# Editing a minibinder against the nitrate/nitrite response regulator

The target is the nitrate/nitrite response regulator: MALRCLLVDDSARFLQAARALLEREGLVVDIALTGADALRRAGTFRPDVVLVDIDLGDESGFELARRLDEHRFDDQAGASGPWIILVSTHQREDFEELIADSPALGFLAKSSLSASAVHELLHATGGQA

The starting binder is: SNNVDENGLTKEEQVIVRILHALRIFEMKVGNAIRKLKKALEAYEKGEGKPLEEIVKKFQGDLKKADEKKVYKIEEALEILNQ

Predicted complex (target, then binder):
């Protein structure tokens, strides 16, 4: 069963390149340019994991991650929402406390983005909450 | 200047980008500190959670950490101008 991944970034160019990369590596990928679109697509696309850029222009990826986590509680089936991974062009050390305070499973530098990197985070943490 | 880095940025452009990045990090850290303060104060008002002094000291500490990180990043940018 292929992993379903939603990419959220305010750069259409990055989204197109990242989708092509991840699809080539066997993921099923959808994209969103804004937090509002990401919330809508989380409901329709039903991703297993959402990759959220920390800086979404006028909005924070940390706040979007919290909103995505809150929407998990609207599911009457008791099913989980998606796992959340934060992504950035910047170093993890700039955001360590913010990452720890967020509901995100982990963090990836955009330069390290790959299907295997996503799978490693999902396996290593085992779904910490 | 004709000298640019690997991304095609002049020395001055590198400084500007670093300062804007530092400010963005600061905004996110301060916003998070405020969110945590509000949550702690709500719990306090319900008779739950930590003593008020501890809540205020935590908030002050969070702000100090955010400011120290910002200052460090700005100092790095200033070093570029002095090269």
């Amino acid at each position: 069963m292929a992993l379903r991944c939603l990419l959220v970034d305010d750069s259409a160019r990055f989204l197109q390149a990242a989708r092509a990369l991840l699809e080539r590596e066997g993921l099923v990928v959808d994209i969103a340019l804004t937090g509002a679109d990401a919330l809508r697509r989380a409901g329709t696309f039903r991703p297993d994991v959402v990759l959220v850029d920390i800086d979404l222009g006028d909005e924070s990826g940390f706040e979007l991650a919290r909103r995505l986590d809150e929407h998990r509680f609207d599911d009457q089936a008791g099913a989980s929402g998606p796992w959340i991974i934060l992504v950035s062009t910047h170093q993890r050390e700039d955001f360590e406390e913010l990452i720890a305070d967020s509901p995100a499973l982990g963090f990836l530098a955009k330069s390290s983005l790959s299907a295997s990197a996503v799978h490693e985070l999902l396996h290593a943490t085992g779904g910490q909450a | 200047s004709n000298n640019v880095d690997e991304n095609g940025l002049t020395k001055e452009e590198q400084v500007i980008v670093r300062i804007l990045h530092a400010l963005r990090i600061f905004e996110m850290k301060v916003g998070n500190a405020i969110r945590k303060l509000k949550k702690a104060l709500e719990a306090y008002e319900k008779g739950e959670g930590k003593p008020l002094e501890e809540i205020v000291k935590k908030f002050q500490g969070d702000l100090k950490k955010a400011d120290e990180k910002k200052v460090y990043k700005i100092e790095e940018a200033l070093e570029i101008l002095n090269q």

Every structure and every effect on binding described here comes from a computational prediction, not a measurement.

## Step 1: asparagine 32 to arginine, lysine 65 to asparagine

Q: With the starting binder as the template, what follows from changing asparagine 32 to arginine in helix 1 and lysine 65 to asparagine in helix 2?

A: The variant scores far below the template, which stays. Binder Asn32 rests on target Leu98 and hydrogen-bonds to target Asp101, while binder Lys65 only grazes target Glu97. Arginine may be too long to replace Asn32, but the variant cannot be placed reliably, and neither edit is tested alone.

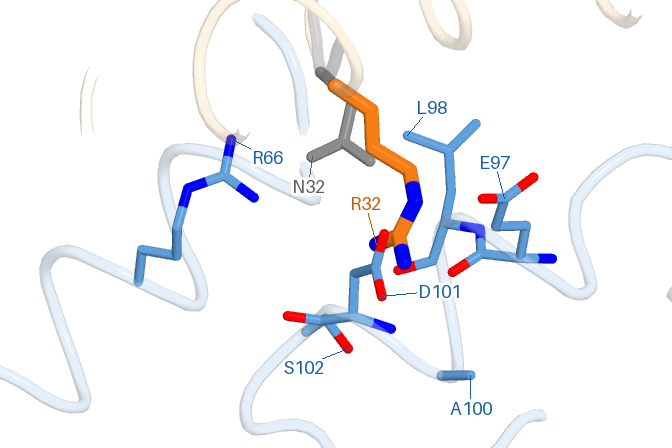
Asparagine 32 to arginine, overlaid on the template's pose, with the old side chain gray, the new one orange and target residues, including Arg66, Leu98 and Asp101, blue. In every panel, a dashed line is a polar contact in that particular model; the discussion ignores those that don't recur across predictions.

## Step 2: histidine 21 to isoleucine, methionine 28 to arginine

Q: How does helix 1 take histidine 21 to isoleucine with methionine 28 to arginine?

A: The pair is predicted to be strongly deleterious and is dropped. Binder His21 hydrogen-bonds to target His90, and binder Met28 lies against target Ile54, Asp55 and Phe62. The new pose is uncertain, but isoleucine cannot form that bond, and arginine brings charge to a partly hydrophobic patch. Either could be costly.

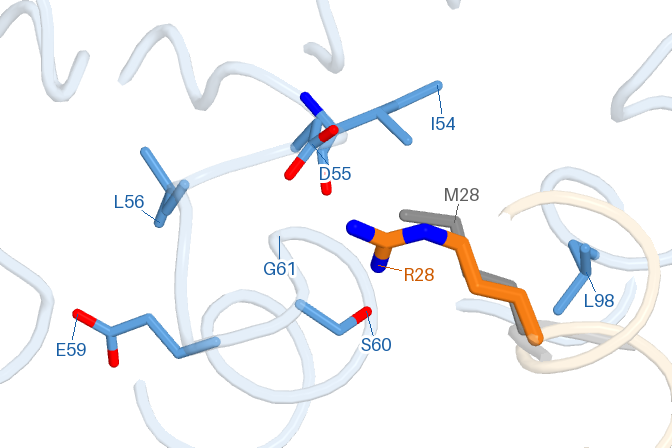
Methionine 28 to arginine, overlaid on the template's pose near target Ile54, Asp55 and Ser60.

## Step 3: arginine 24 to glycine, arginine 35 to lysine

Q: What about arginine 24 to glycine and arginine 35 to lysine, both in helix 1?

A: This design scores far below the template and is set aside. Binder Arg24 grips a target loop through a salt bridge to Asp55 and hydrogen bonds to the backbone of Gly57 and Glu59. Binder Arg35 lies against target Arg66. No dependable pose emerges, but glycine has no side chain to hold the loop and also tends to destabilize helices.

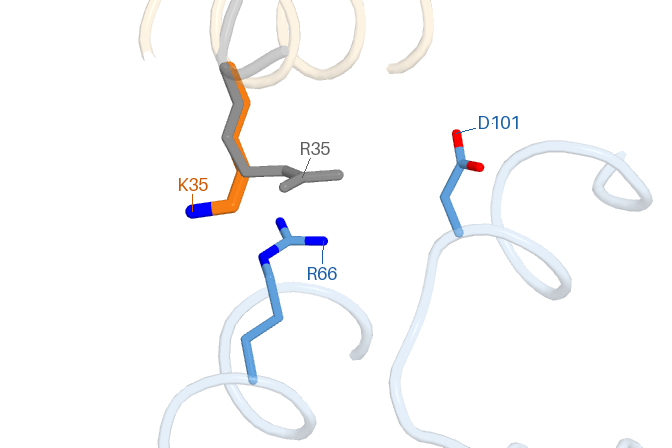
Arginine 35 to lysine, overlaid on the template's pose beside target Arg66 and Asp101.

## Step 4: asparagine 32 to threonine, lysine 69 to tryptophan

Q: Where do asparagine 32 to threonine and lysine 69 to tryptophan leave the binder?

A: It scores below the template, so neither edit is kept. In helix 2, binder Lys69 forms a salt bridge with target Asp94 and hydrogen-bonds to the backbone of target Glu93. Tryptophan lacks the charge, and threonine may not reach target Asp101 as asparagine does, though the new contacts are too uncertain to tell.

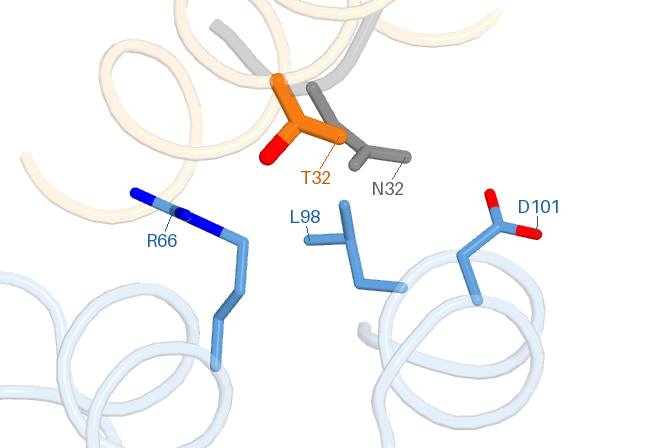
Asparagine 32 to threonine, with target Arg66, Leu98 and Asp101.

## Step 5: histidine 21 to phenylalanine

Q: What does histidine 21 to phenylalanine do alone?

A: It is predicted to be beneficial, and the variant becomes the template. Binder Phe21 gives up the hydrogen bond to target His90 but still leans on that residue, and it now reaches target Asp94 and Phe95. The broader packing plausibly outweighs the losses, which include binder Lys29's hydrogen bond and binder Lys69's salt bridge to target Asp94.

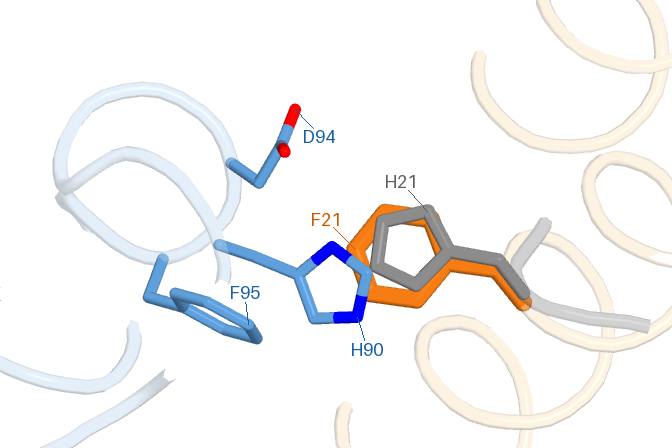
Histidine 21 to phenylalanine, with target His90, Asp94 and Phe95.

## Step 6: arginine 35 to lysine

Q: How does arginine 35 to lysine fare by itself?

A: It scores below the template and is dropped. Like arginine, binder Lys35 sits against the positive target Arg66, and it adds a salt bridge to target Glu63, so the contacts do not explain the decline. The larger fall in step 3 suggests that removing binder Arg24 has its own cost.

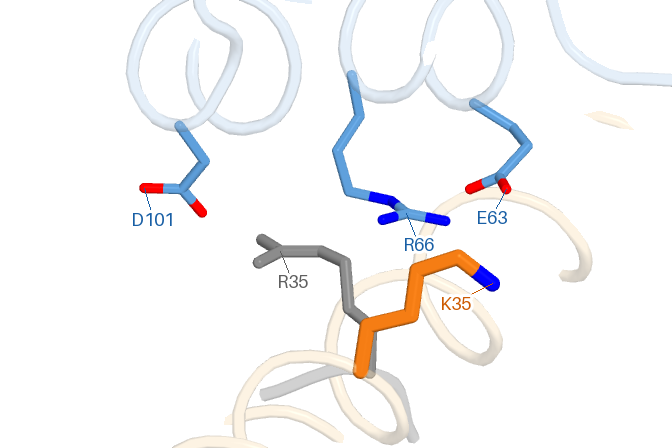
Arginine 35 to lysine, with target Glu63, Arg66 and Asp101.

## Step 7: phenylalanine 21 to lysine, methionine 28 to tyrosine

Q: What comes of pairing phenylalanine 21 to lysine with methionine 28 to tyrosine?

A: The result scores far below the template, which stands. Lysine removes the ring that meets target His90 and Phe95. Rigid tyrosine may fit poorly where flexible methionine settles among target Ile54, Asp55, Ser60 and Phe62. Without a trustworthy pose, both explanations are tentative.

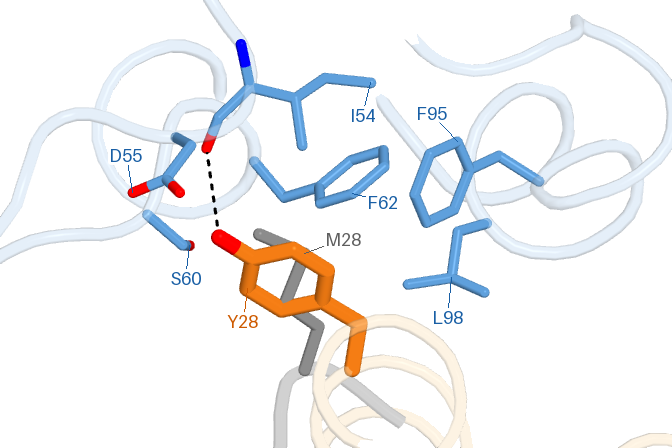
Methionine 28 to tyrosine, with target Ile54, Asp55, Ser60 and Phe62.

## Step 8: asparagine 32 to tryptophan

Q: What is the effect of asparagine 32 to tryptophan?

A: The edit is predicted to be strongly deleterious and is discarded. The large ring probably cannot fit where the binder's small amide meets target Leu98 and Asp101, although its actual placement is unresolved.

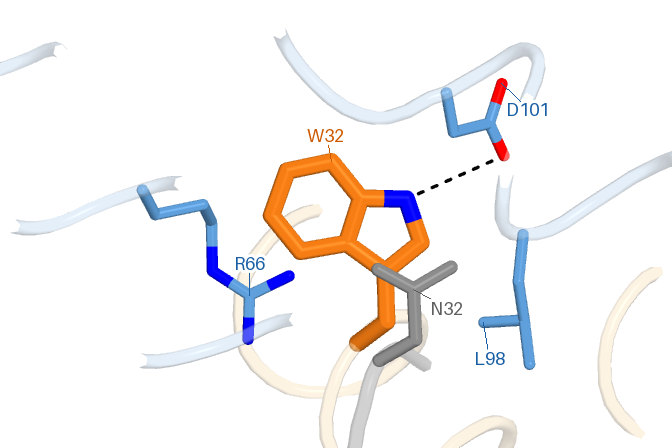
Asparagine 32 to tryptophan, with target Arg66, Leu98 and Asp101.

## Step 9: asparagine 32 to valine

Q: And asparagine 32 to valine?

A: Valine scores below the template, so asparagine stays. Binder Val32 only brushes target Leu98 and Asp101, and the hydrogen bond is gone. Together with step 8, this suggests that the position needs both modest size and a polar group able to reach target Asp101.

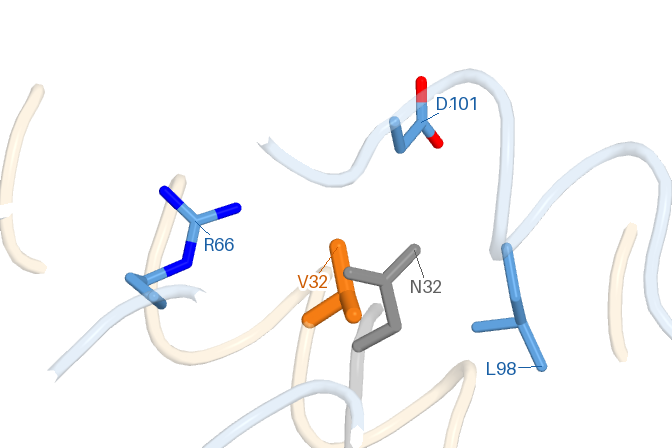
Asparagine 32 to valine, with target Arg66, Leu98 and Asp101.

## Step 10: phenylalanine 21 to histidine, leucine 37 to phenylalanine

Q: How do phenylalanine 21 to histidine and leucine 37 to phenylalanine, both in helix 1, compare with the template?

A: Together they are predicted to be about neutral, and the template is retained. Binder His21 trades packing against target Asp94 and Phe95 for hydrogen bonds to target His90 and Asp94. Binder position 37 makes no lasting target contact with either side chain, though an indirect effect is possible.

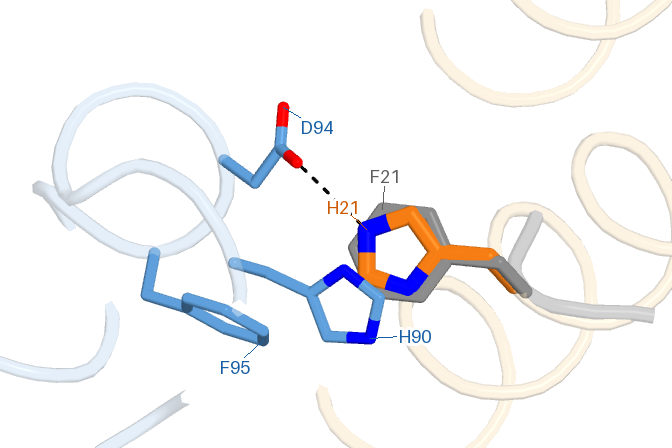
Phenylalanine 21 to histidine, with target His90, Asp94 and Phe95.

## Step 11: asparagine 32 to aspartate, arginine 35 to leucine

Q: What happens with asparagine 32 to aspartate plus arginine 35 to leucine?

A: The pair scores below the template and is not kept. Binder Asp32 gains a salt bridge to target Arg66 but loses the hydrogen bond to target Asp101, while binder Leu35 meets target Glu63 instead of Arg66. The whole binder shifts, separating its Phe21 from target Phe95, its Met28 from target Phe62 and its Arg24 from the backbone of target Glu59. New contacts, such as binder Met28 against target Phe95, apparently do not compensate.

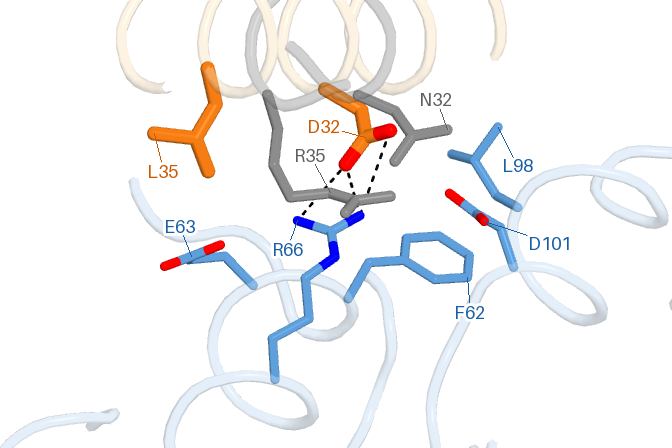
Asparagine 32 to aspartate and arginine 35 to leucine, with target Glu63, Arg66, Leu98 and Asp101.

## Step 12: arginine 35 to alanine, lysine 65 to leucine

Q: How does the binder respond to arginine 35 to alanine with lysine 65 to leucine?

A: It scores about level with the template, which stays. Binder Ala35 still touches target Arg66, now without a like charge, and binder Leu65 skims target Glu97 as lysine does. Binder Lys29 gains a salt bridge to that glutamate. Arginine thus seems dispensable at position 35, at least in this pairing.

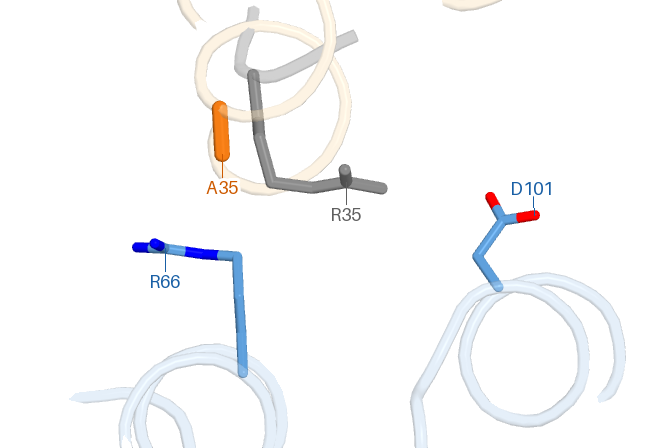
Arginine 35 to alanine, with target Arg66 and Asp101.

## Step 13: phenylalanine 21 to leucine, arginine 35 to glutamate

Q: What do phenylalanine 21 to leucine and arginine 35 to glutamate bring?

A: They are predicted to be deleterious and are left behind. Binder Leu21 reaches target His90 but no longer Asp94 or Phe95. Binder Glu35 touches target Arg66 without forming the salt bridge its charge might suggest. Reduced packing at position 21 is a plausible cause, but it is not isolated.

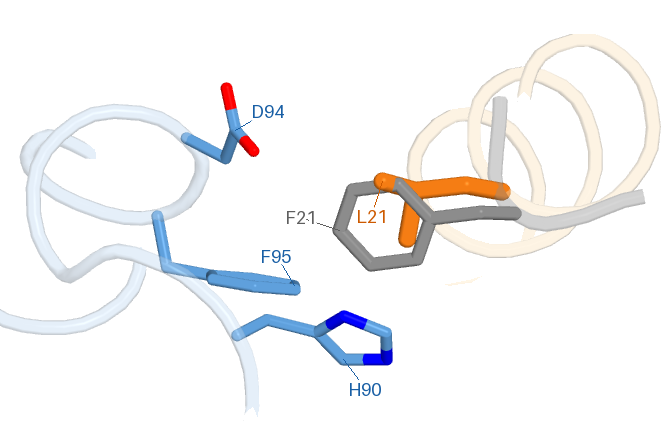
Phenylalanine 21 to leucine, with target His90, Asp94 and Phe95.

## Step 14: isoleucine 25 to tyrosine, lysine 36 to leucine

Q: What if helix 1 receives isoleucine 25 to tyrosine and lysine 36 to leucine?

A: The variant scores far below the template and is dropped. Binder Ile25 lightly touches target Asp94 and Phe95, and binder Lys36 forms salt bridges with target Glu97 and Asp101. Leucine cannot pair with those acids, and tyrosine may crowd the target helix, but there is no reliable pose to check.

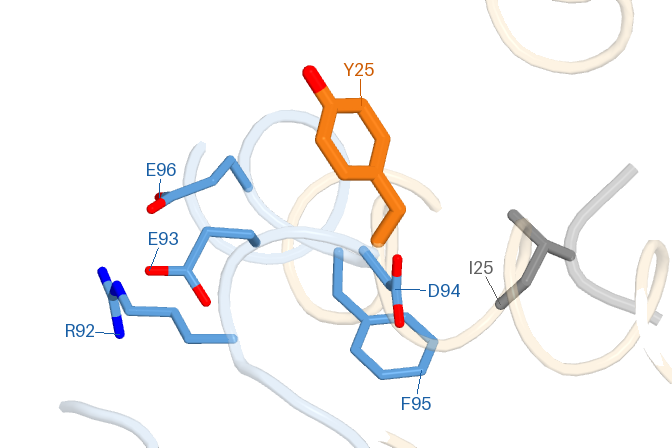
Isoleucine 25 to tyrosine, overlaid on the template's pose near target Glu93, Asp94 and Phe95.

## Step 15: methionine 28 to isoleucine, lysine 65 to arginine

Q: How does methionine 28 to isoleucine fare alongside lysine 65 to arginine?

A: The combination is predicted to be strongly deleterious, and the template holds. Arginine preserves the charge near target Glu97, so suspicion falls on isoleucine, whose short, branched chain may not follow methionine in toward target Ile54 and Phe62. The variant's own contacts remain uncertain.

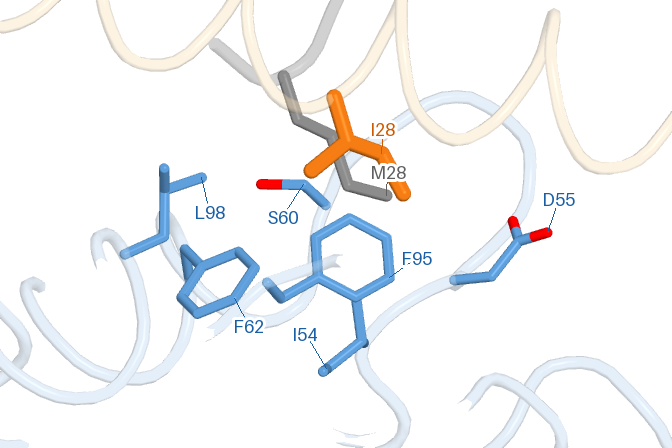
Methionine 28 to isoleucine, with target Ile54, Asp55, Ser60 and Phe62.

## Step 16: isoleucine 25 to valine, lysine 69 to phenylalanine

Q: What results from isoleucine 25 to valine with lysine 69 to phenylalanine?

A: This variant scores above the template and replaces it. Binder Val25 settles against target Phe95, which isoleucine only grazes. Binder Phe69 rests on target Asp94, whereas lysine has no persistent contact in the outgoing template. Binder Lys29 also regains its hydrogen bond to the backbone of target Asp94, and binder Lys36 presses against target Asp101. A closer fit seems likely, with the credit belonging to the pair.

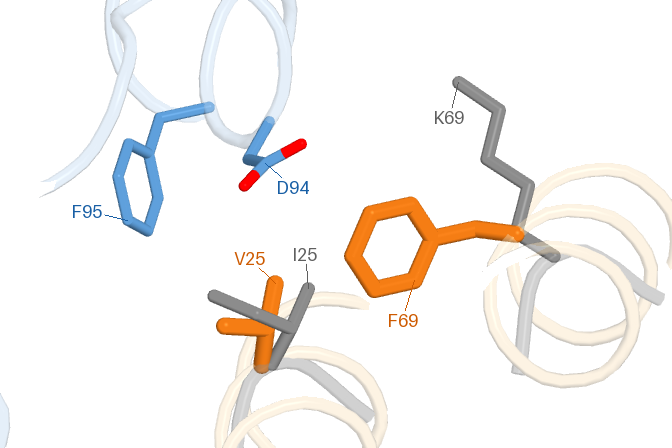
Isoleucine 25 to valine and lysine 69 to phenylalanine, with target Asp94 and Phe95.

## Step 17: methionine 28 to leucine, lysine 36 to histidine

Q: Where do methionine 28 to leucine and lysine 36 to histidine lead?

A: The design scores far below the template and is discarded. Binder Leu28 keeps contact with target Phe62 but loses Ile54, Asp55 and Ser60 in the target's loop. Binder His36 hydrogen-bonds to target Asp101, but the salt bridges to that residue and target Glu97 disappear. Both lost reach and lost charge may contribute.

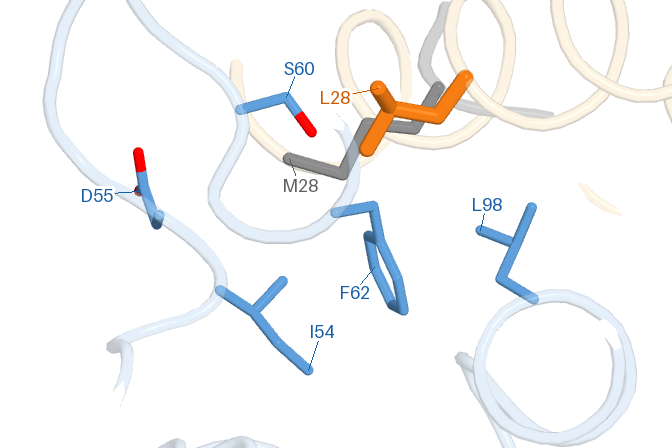
Methionine 28 to leucine, with target Ile54, Asp55, Ser60 and Phe62.

## Step 18: phenylalanine 21 to histidine, lysine 65 to arginine

Q: What about phenylalanine 21 to histidine together with lysine 65 to arginine?

A: The pair is predicted to be beneficial, and both edits are kept. Binder His21 hydrogen-bonds to target His90 and Asp94 and, unlike in step 10, preserves the packing against target Phe95. Binder Arg65 turns a glancing contact with target Glu97 into a salt bridge. These gains appear to outweigh binder Met28's lost contact with target Asp55, though the edits' shares cannot be separated.

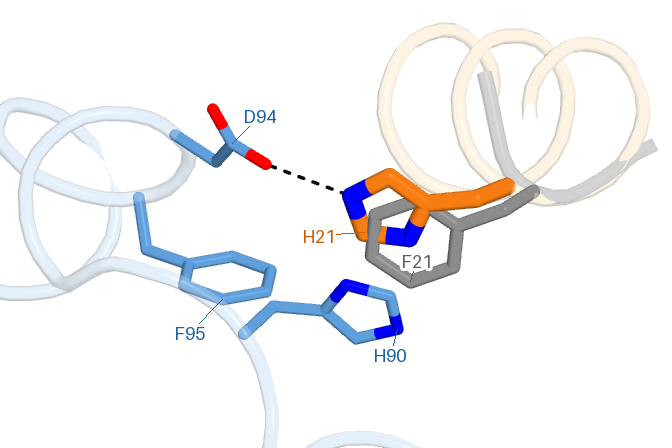
Phenylalanine 21 to histidine, with target His90, Asp94 and Phe95.

## What the predictions favor for this target

The best design comes from step 18 and scores far above the start. Its net edits are isoleucine 25 to valine, lysine 65 to arginine and lysine 69 to phenylalanine.

Its sequence is: SNNVDENGLTKEEQVIVRILHALRVFEMKVGNAIRKLKKALEAYEKGEGKPLEEIVKKFQGDLKRADEFKVYKIEEALEILNQ

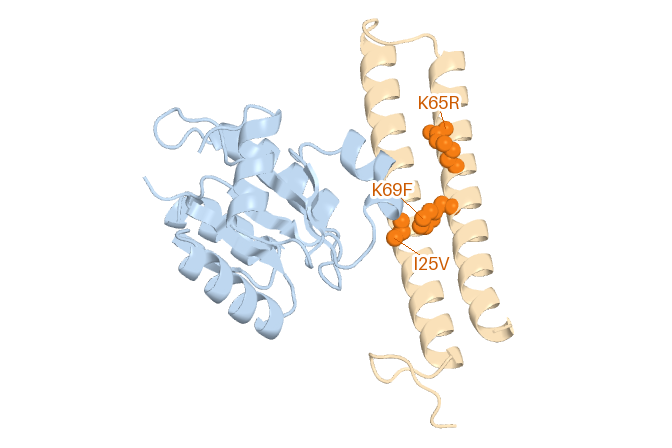
The final complex, with the target pale blue, the binder pale orange and the side chains that differ from the start as orange spheres.

Binder helix 1 carries most of the modelled interface. Facing the target's loop around Asp55, the predictions favor arginine at 24 for its charge and hydrogen bonds, and long, flexible methionine at 28, although both are only ever replaced in paired edits. They favor a ring at 21, histidine or phenylalanine, against target His90 and Phe95, with compact valine at 25. Along the target's acidic helix, they prefer asparagine at 32 to bond with Asp101 and lysine at 36 to pair with Glu97 and Asp101. Binder helix 2 adds support, with Arg65 at target Glu97 and with Phe69 and Lys73 at target Asp94.

The predictions disfavor tryptophan or valine at binder position 32 and lysine at 35. The paired edits also caution against bulk at 25, a side chain without a ring at 21, replacing methionine at 28 and removing the positive charge at 24 or 36.